Engineer: The target is the MIP18 family-like domain-containing protein from Actinomycetes, and the binder is a 66-residue minibinder.
Target sequence: MNRGWSLPVDLAPDVERHLDQIVDPCSTASVLSMSILAMGLIRDVTSSDDGVLTVHLRLTSPSCMMVGYIAREATQRLRTLPGVTDVVVAPDEGLDWDPSMMDAAVAEERNKRLRLLDLSNVIA
Starting binder sequence: SDLPYFMEVLFHGPPTPEIAELLMDMADGFSLDDIRMTVSFMDENQEYMMDNQRRIYDYLKAKLAQ

Folding the sequences together gives this model.
Amino acid sequence: MNRGWSLPVDLAPDVERHLDQIVDPCSTASVLSMSILAMGLIRDVTSSDDGVLTVHLRLTSPSCMMVGYIAREATQRLRTLPGVTDVVVAPDEGLDWDPSMMDAAVAEERNKRLRLLDLSNVIA
Amino acid sequence: SDLPYFMEVLFHGPPTPEIAELLMDMADGFSLDDIRMTVSFMDENQEYMMDNQRRIYDYLKAKLAQ
């Protein structure tokens, strides 16, 4: 997926790599790793002239309880990058996400799991 | 294992009251280790829980106490 983030060229790959290391909790119980990036939970990352990174989230629902987890993990990891003075995590209202925003392989595996449980109508 | 599906619906949902009942029934089949792992994630995110997520959390903690 083309991220399209407005970041300096030499910073963007490191930001992407660190965010991709933050694993969605539901994959800790399986062999298929699903990062918050692969789930489509990152709308954008922007930087200020002062080195503040803002991670803009795209939440799966208005009451997604992942915000605190993502904020801690992203802040801890991204603060280690050169030139980064602070990290701000900005959740959205949870109204924009849909399954088509996931990486295709992750979306296919998720759909198989949900069909087995007859719960696909609840999430998507 | 049903645990990944359970955690996805629980964390990303949130579950409706009807779905919360199904999740609690599903959890009756989980090992105590799987229940402990789920509770551990929820412990770290308590301030973000909605009503049905808290119902499930309380249910899982009660299972660990038995």

Analyst: The structures and outcomes here are computed, not measured: each effect on binding is a call made from how a structure prediction model scored the interface.

Engineer: The first design puts p.Phe41Trp and p.Glu44Met together, both in the binder's third helix. What happens?

Analyst: It is a poorer predicted binder, so the starting sequence remains the working design. Neither sequence settles into a trustworthy placement on the target, so there are no reliable contacts to compare, and the structures don't explain the drop.

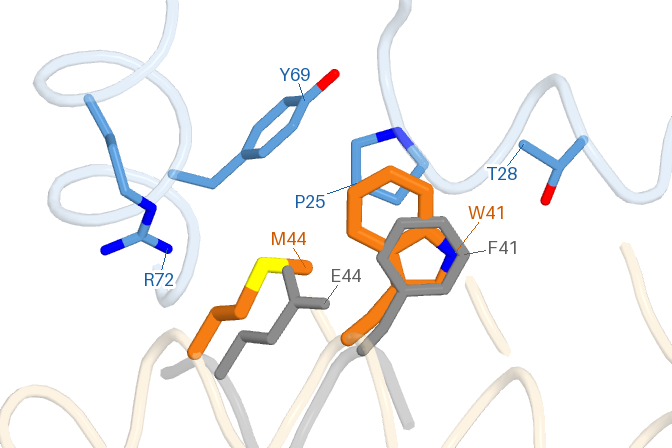
Close-up of p.Phe41Trp and p.Glu44Met near the target's Pro25, Thr28, Tyr69 and Arg72, with the old side chains gray, the new ones orange and the target's residues blue. The close-ups each come from a single predicted structure, whose polar contacts are dashed; the text follows the consensus of the predictions, so the two can differ.

Engineer: Next, p.Glu8Arg in the first helix, with p.Met49Ile in the loop after the third. How does that pair fare?

Analyst: Predicted binding is reduced, and the pair is dropped. The binder still has no dependable position on the target, before or after, so what either side chain does at the interface can't be said.

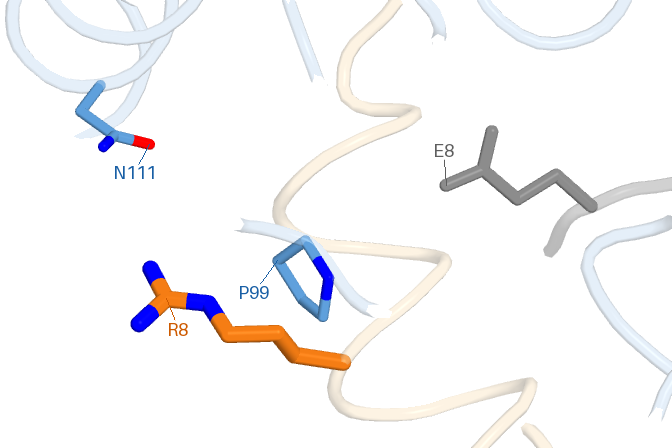
Close-up of p.Glu8Arg, with the old binder laid onto the new pose and the target's Pro99 and Asn111 drawn.

Engineer: Now p.Glu44Pro in the third helix and p.Gln53His in the fourth?

Analyst: This one is expected to enhance affinity, and both edits are carried forward. The binder now has a credible pose. In it, His53 rests against the target's Ser63 and Met65, while Pro44 makes no lasting target contact. His53 may help anchor the binder on that loop, but the edits came together, so the gain can't be assigned to either.

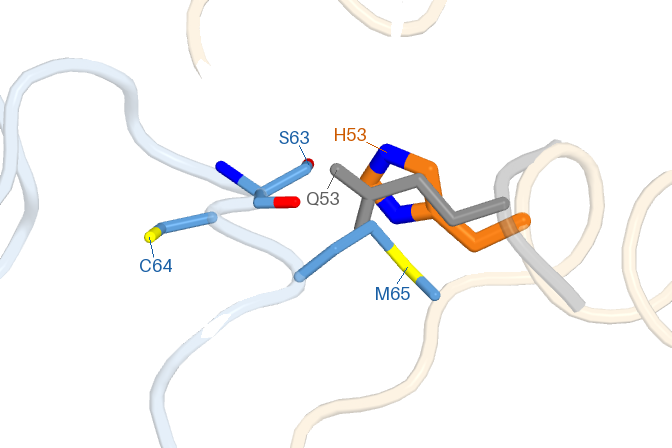
Close-up of p.Gln53His, with the old binder laid onto the new pose, beside the target's Ser63, Cys64 and Met65.

Engineer: On that working design, p.Met7Phe in the first helix and p.Pro15His in the loop after it?

Analyst: The pair is predicted to be strongly damaging, and the working design stands. Met7 had been packing on the target's Pro25 and Cys26, while Pro15 only grazed Ser63. With both edits the reliable pose disappears. Phe is bulkier and more rigid than Met, so it may fit poorly at position 7, though the pair leaves that unproven.

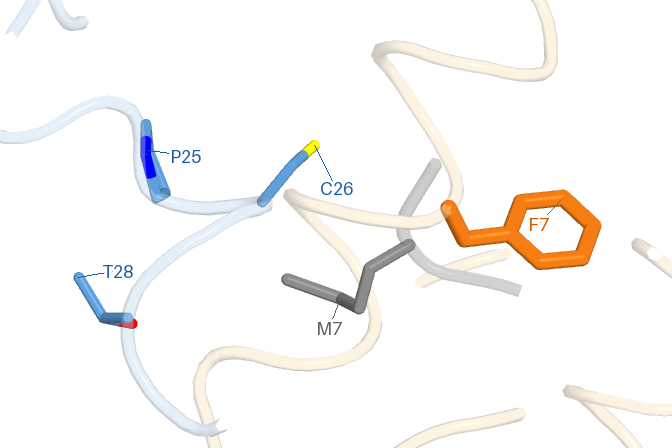
Close-up of p.Met7Phe near the target's Pro25, Cys26 and Thr28.

Engineer: What about p.Pro4Met near the start of the first helix, with p.Ser40Ile in the third?

Analyst: The modelled interaction gets much weaker, so neither edit is kept. Pro4 had packed on the target's Leu117, and the backbone of Ser40 had hydrogen-bonded to Arg72. Afterwards no pose can be trusted. Since the contact at 40 came from the backbone, losing the Ser side chain doesn't by itself explain the result.

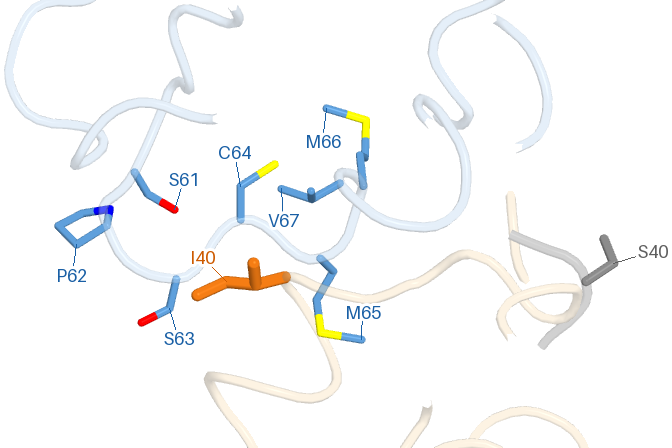
Close-up of p.Ser40Ile, with the variant laid onto the earlier design's pose, near the target's Ser61 to Val67.

Engineer: Then p.Pro14Arg in the loop after the first helix, and p.Thr38Ile in the third helix?

Analyst: Predicted binding is improved, and both edits join the working design. Pro14 had just brushed the target's Val122; Arg14 packs on Pro62 instead, perhaps because its longer side chain reaches farther. Residue 38 has no steady target contact in either form. Elsewhere, Met49 gains packing on Met65, while Tyr5 loses Leu117 and His12 loses Met66.

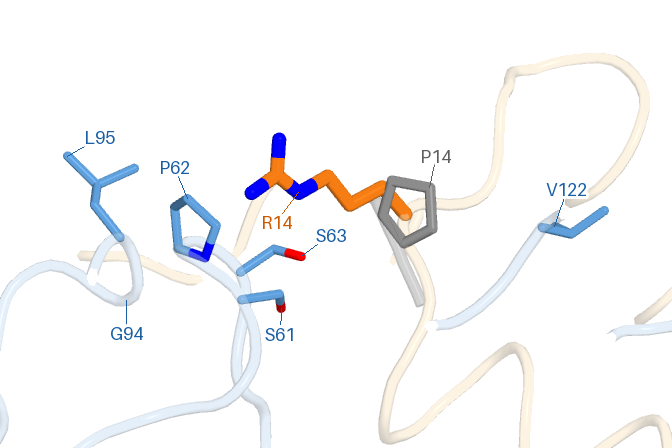
Close-up of p.Pro14Arg, with the target's Ser61, Pro62, Ser63, Gly94, Leu95 and Val122 drawn.

Engineer: Does p.Tyr48Arg, late in the third helix, change anything alongside p.Met49Asn in the next loop?

Analyst: Hardly: predicted binding is essentially unchanged, and the edits are not adopted. Tyr48 packs on the target's Val67 and Pro91. Arg48 keeps both and adds Leu59, Ser63 and Cys64, while Asn49 still packs on Met65, as Met49 did. His12 picks up Met66, but Val9 lets go of Leu119. The wider reach of Arg48 brings no clear predicted benefit.

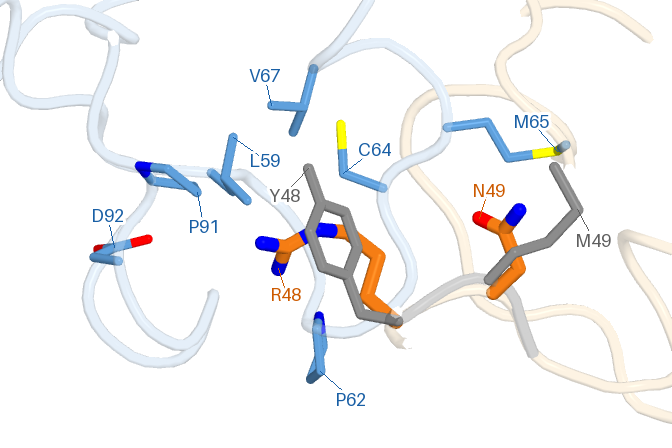
Close-up of p.Tyr48Arg and p.Met49Asn near the target's Leu59, Pro62, Cys64, Met65, Val67, Pro91 and Asp92.

Engineer: And p.Leu10Glu in the first helix, with p.Met49Ile in the loop?

Analyst: The pair is predicted to be tolerated, with no real gain, so the working design doesn't change. Leu10 and Glu10 both touch the target's Met65 only lightly. Ile49 loses the packing on Met65 that Met49 had. Meanwhile His12 gains Thr60, the backbone of Gly13 hydrogen-bonds to Ser61, and Val9 loses Leu119. These shifts may roughly offset one another.

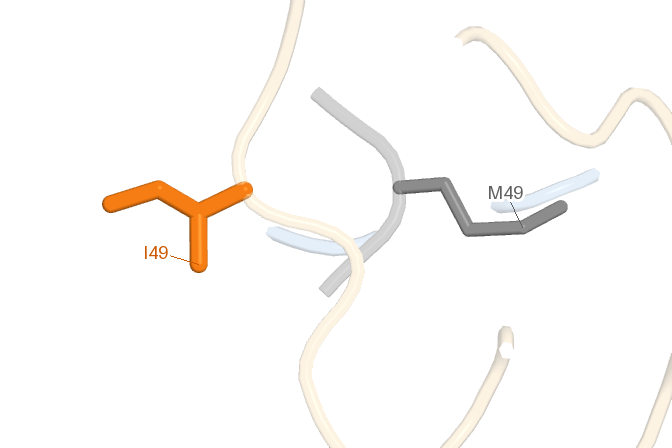
Close-up of p.Met49Ile, with the old binder laid onto the new pose and no target residue close enough to be drawn.

Engineer: Next come p.Glu8Leu in the first helix and p.Tyr48Phe in the third. What do they do?

Analyst: Together they make a far poorer predicted binder, and they are set aside. Glu8 had formed salt bridges with the target's Arg110 and Arg113 while packing on Cys26, Leu114 and Leu119. Leu8 still packs on Cys26 and Leu114, and adds Ile123, but it has no charge to pair with the arginines, a likely cost. Phe48 also trades packing on Val67 and Pro91 for light touches on Pro62, Ser63 and Cys64, so the blame may be shared. New contacts from Tyr5, Leu10 and His12 don't rescue the design, and Pro4 loses Leu117.

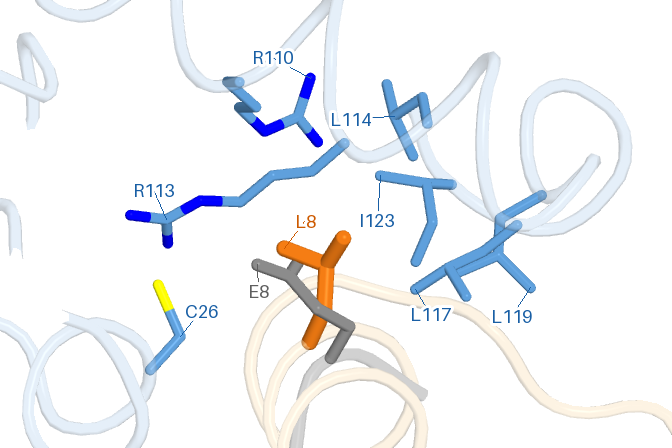
Close-up of p.Glu8Leu near the target's Cys26, Arg110, Arg113, Leu114, Leu117, Leu119 and Ile123.

Engineer: What if position 8 is trimmed instead, with p.Glu8Ala, alongside p.Met50Ile in the loop after the third helix?

Analyst: Affinity is expected to fall sharply, so Glu8 and Met50 stay. The original Glu8 has the salt bridges to the target's Arg110 and Arg113, and Met50 packs on Ser63. With the edits, the pose is no longer reliable. Ala is small and uncharged, so it can't replace those salt bridges; what Ile50 contributes is unclear.

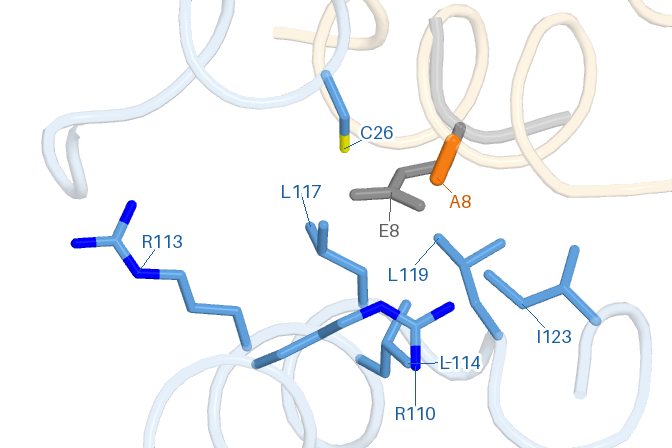
Close-up of p.Glu8Ala, with the target's Cys26, Arg110, Arg113, Leu114, Leu117, Leu119 and Ile123 drawn.

Engineer: Back in the third helix, p.Ser40Lys and p.Phe41Tyr?

Analyst: The modelled interaction gets stronger, and this pair enters the working design. Yet the contacts look no richer. The backbone hydrogen bond from Ser40 to the target's Arg72 gives way to a light touch by Lys40. Tyr41 keeps Phe41's packing on Pro25 and Tyr69 but not on Thr28. His12 gains Thr60, while Val9 loses Leu119 and Met50 loses Ser63. Tyr does preserve the aromatic ring, but the contacts don't account for the improvement.

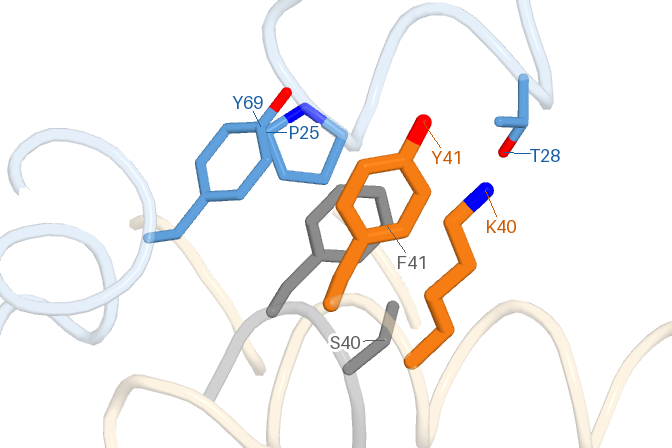
Close-up of p.Phe41Tyr and p.Ser40Lys near the target's Pro25, Thr28 and Tyr69.

Engineer: How about two aromatic swaps, p.Phe11Tyr in the first helix and p.Tyr41Trp in the third?

Analyst: They are predicted to be severely damaging together, and the working design keeps Phe11 and Tyr41. Phe11 packs on the target's Pro25, Met65 and Met66, and Tyr41 on Pro25 and Tyr69. The double edit leaves no pose to rely on. Tyr11 would bring a polar hydroxyl to a mostly greasy patch, which may be unwelcome, but the larger Trp41 could equally be at fault.

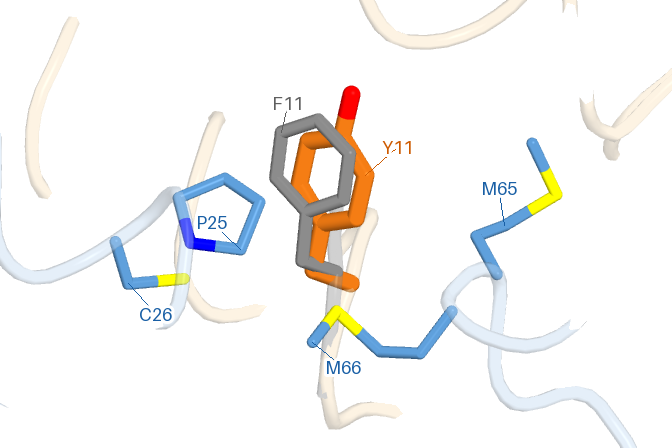
Close-up of p.Phe11Tyr beside the target's Pro25, Cys26, Met65 and Met66.

Engineer: Now p.Gln46Glu in the third helix, with p.Met50Asn in the following loop?

Analyst: This is a better predicted binder, and both edits are kept. Neither shows why directly: residue 46 has no steady target contact before or after, and Asn50 skims the target's Ser63 just as Met50 did. The changes lie in the first helix. Leu10 packs on Met65, the backbones of Phe11 and Met65 hydrogen-bond, and the backbone of His12 hydrogen-bonds to Ser61. Glu8 loses its packing on Leu119. How the edits lead to this is not evident.

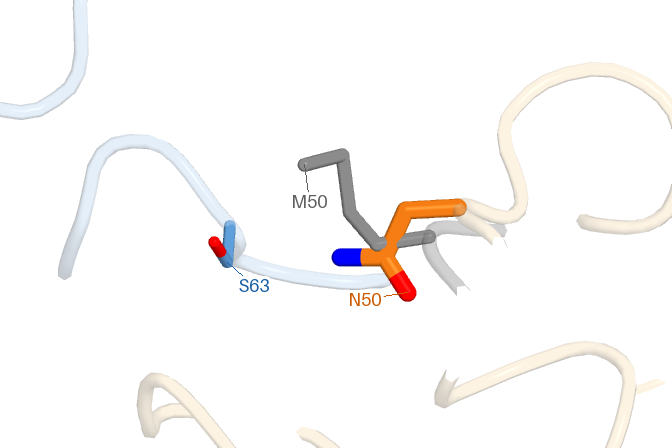
Close-up of p.Met50Asn beside the target's Ser63.

Engineer: Then p.Tyr41Gln in the third helix and p.His53Met in the fourth?

Analyst: Predicted binding is greatly reduced, so both are rejected. Tyr41 packs on the target's Pro25 and Tyr69; Gln41, which has no aromatic ring, keeps only Pro25. The His53 side chain hydrogen-bonds to the backbone of Ser63 and packs on Ser63 and Met65, whereas Met53 retains only Met65. Leu10 and His12 also lose contacts, though Glu8 regains Leu119. Either edit, or both, could be responsible.

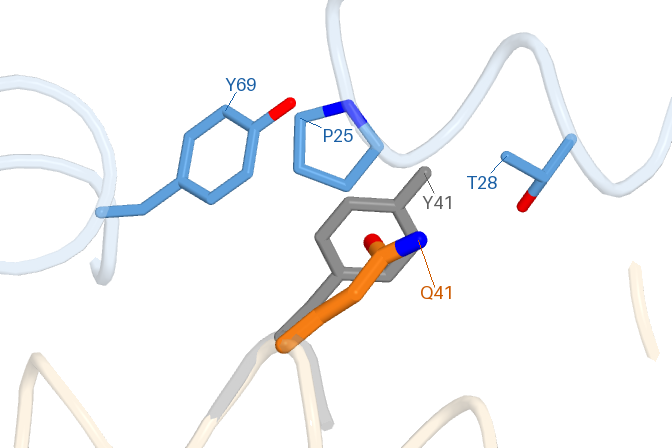
Close-up of p.Tyr41Gln near the target's Pro25, Thr28 and Tyr69.

Engineer: In the first helix, p.Glu8Asn and p.Phe11Ala?

Analyst: A large loss is predicted, and the working design is retained. Here Glu8 packs on the target's Cys26 and Arg110 and forms a salt bridge with Arg110, while Phe11 packs on Pro25, Met65 and Met66. Once both are replaced, the confident pose is gone. Asn has no charge and Ala little surface to pack, so either edit could plausibly hurt.

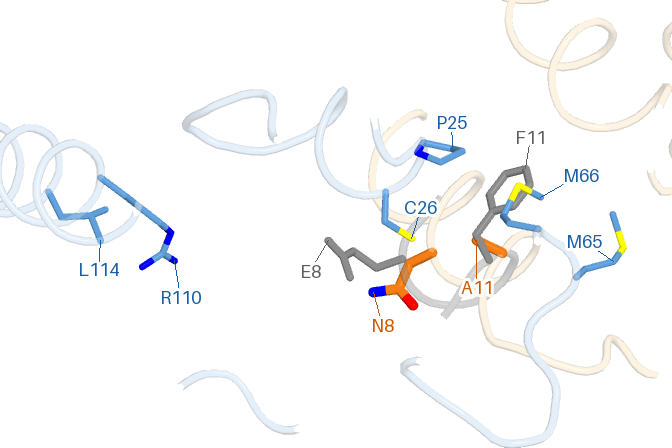
Close-up of p.Phe11Ala and p.Glu8Asn near the target's Pro25, Cys26, Met65, Met66, Arg110 and Leu114.

Engineer: And p.Arg14Leu in the loop after the first helix, with p.Pro44Gln in the third?

Analyst: The modelled interaction is much weaker, and neither edit is accepted. Arg14 packs on the target's Pro62 and Ser63; Leu14 reaches only Ser63. Pro44 now packs on Gly68, Tyr69 and Arg72, but Gln44 keeps just Tyr69. His12 also loses its hydrogen bond to Thr60, and Pro4 loses Leu117. The shrinking contact area probably matters, though the two edits can't be separated.

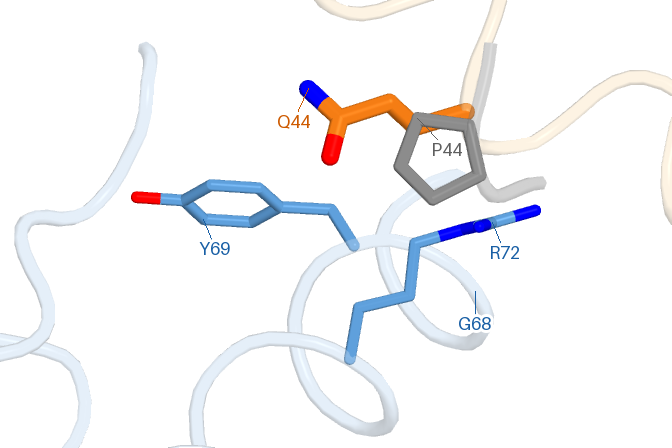
Close-up of p.Pro44Gln beside the target's Gly68, Tyr69 and Arg72.

Engineer: Which design is the overall best?

Analyst: The one that took in p.Gln46Glu and p.Met50Asn, on top of p.Glu44Pro, p.Gln53His, p.Pro14Arg, p.Thr38Ile, p.Ser40Lys and p.Phe41Tyr. It is a far better predicted binder than the start.
Final binder sequence: SDLPYFMEVLFHGRPTPEIAELLMDMADGFSLDDIRMIVKYMDPNEEYMNDNHRRIYDYLKAKLAQ

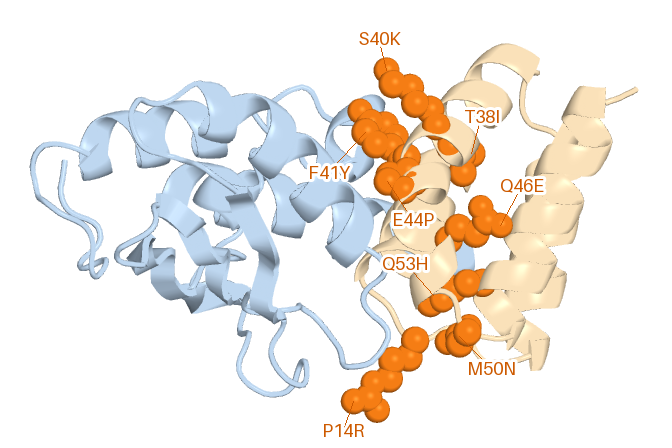
The whole final complex, with the target in pale blue, the binder in pale orange and the side chains that differ from the start as orange spheres.

Engineer: What does this target want from a binder?

Analyst: The predictions favor an acid at position 8, facing the target's Arg110: Arg, Leu, Ala and Asn all appear in losing pairs. They favor Phe at 11 against Pro25, Met65 and Met66, since Tyr and Ala both coincide with large losses. Position 41 suits a Phe or Tyr ring; designs with Trp or Gln there do worse.

Around the target's 60 to 69 stretch, keep Arg14, Pro44 and His53, remembering that each was only tested alongside another edit. His12 and Asn45 also look central, although neither was varied. His12 hydrogen-bonds to Asp24 and Thr60, and the Asn45 side chain to the backbone of Met65, Val67, Gly68 and Tyr69. Met7 and Pro4 add packing worth preserving.

Positions 10 and 49 look more forgiving, as does 48 when Tyr becomes Arg. The main things to avoid are removing the charge at 8, shrinking Phe11 and giving up the aromatic ring at 41. Because the edits were always paired, these are leanings to test one at a time, and whether any design really binds is unknown.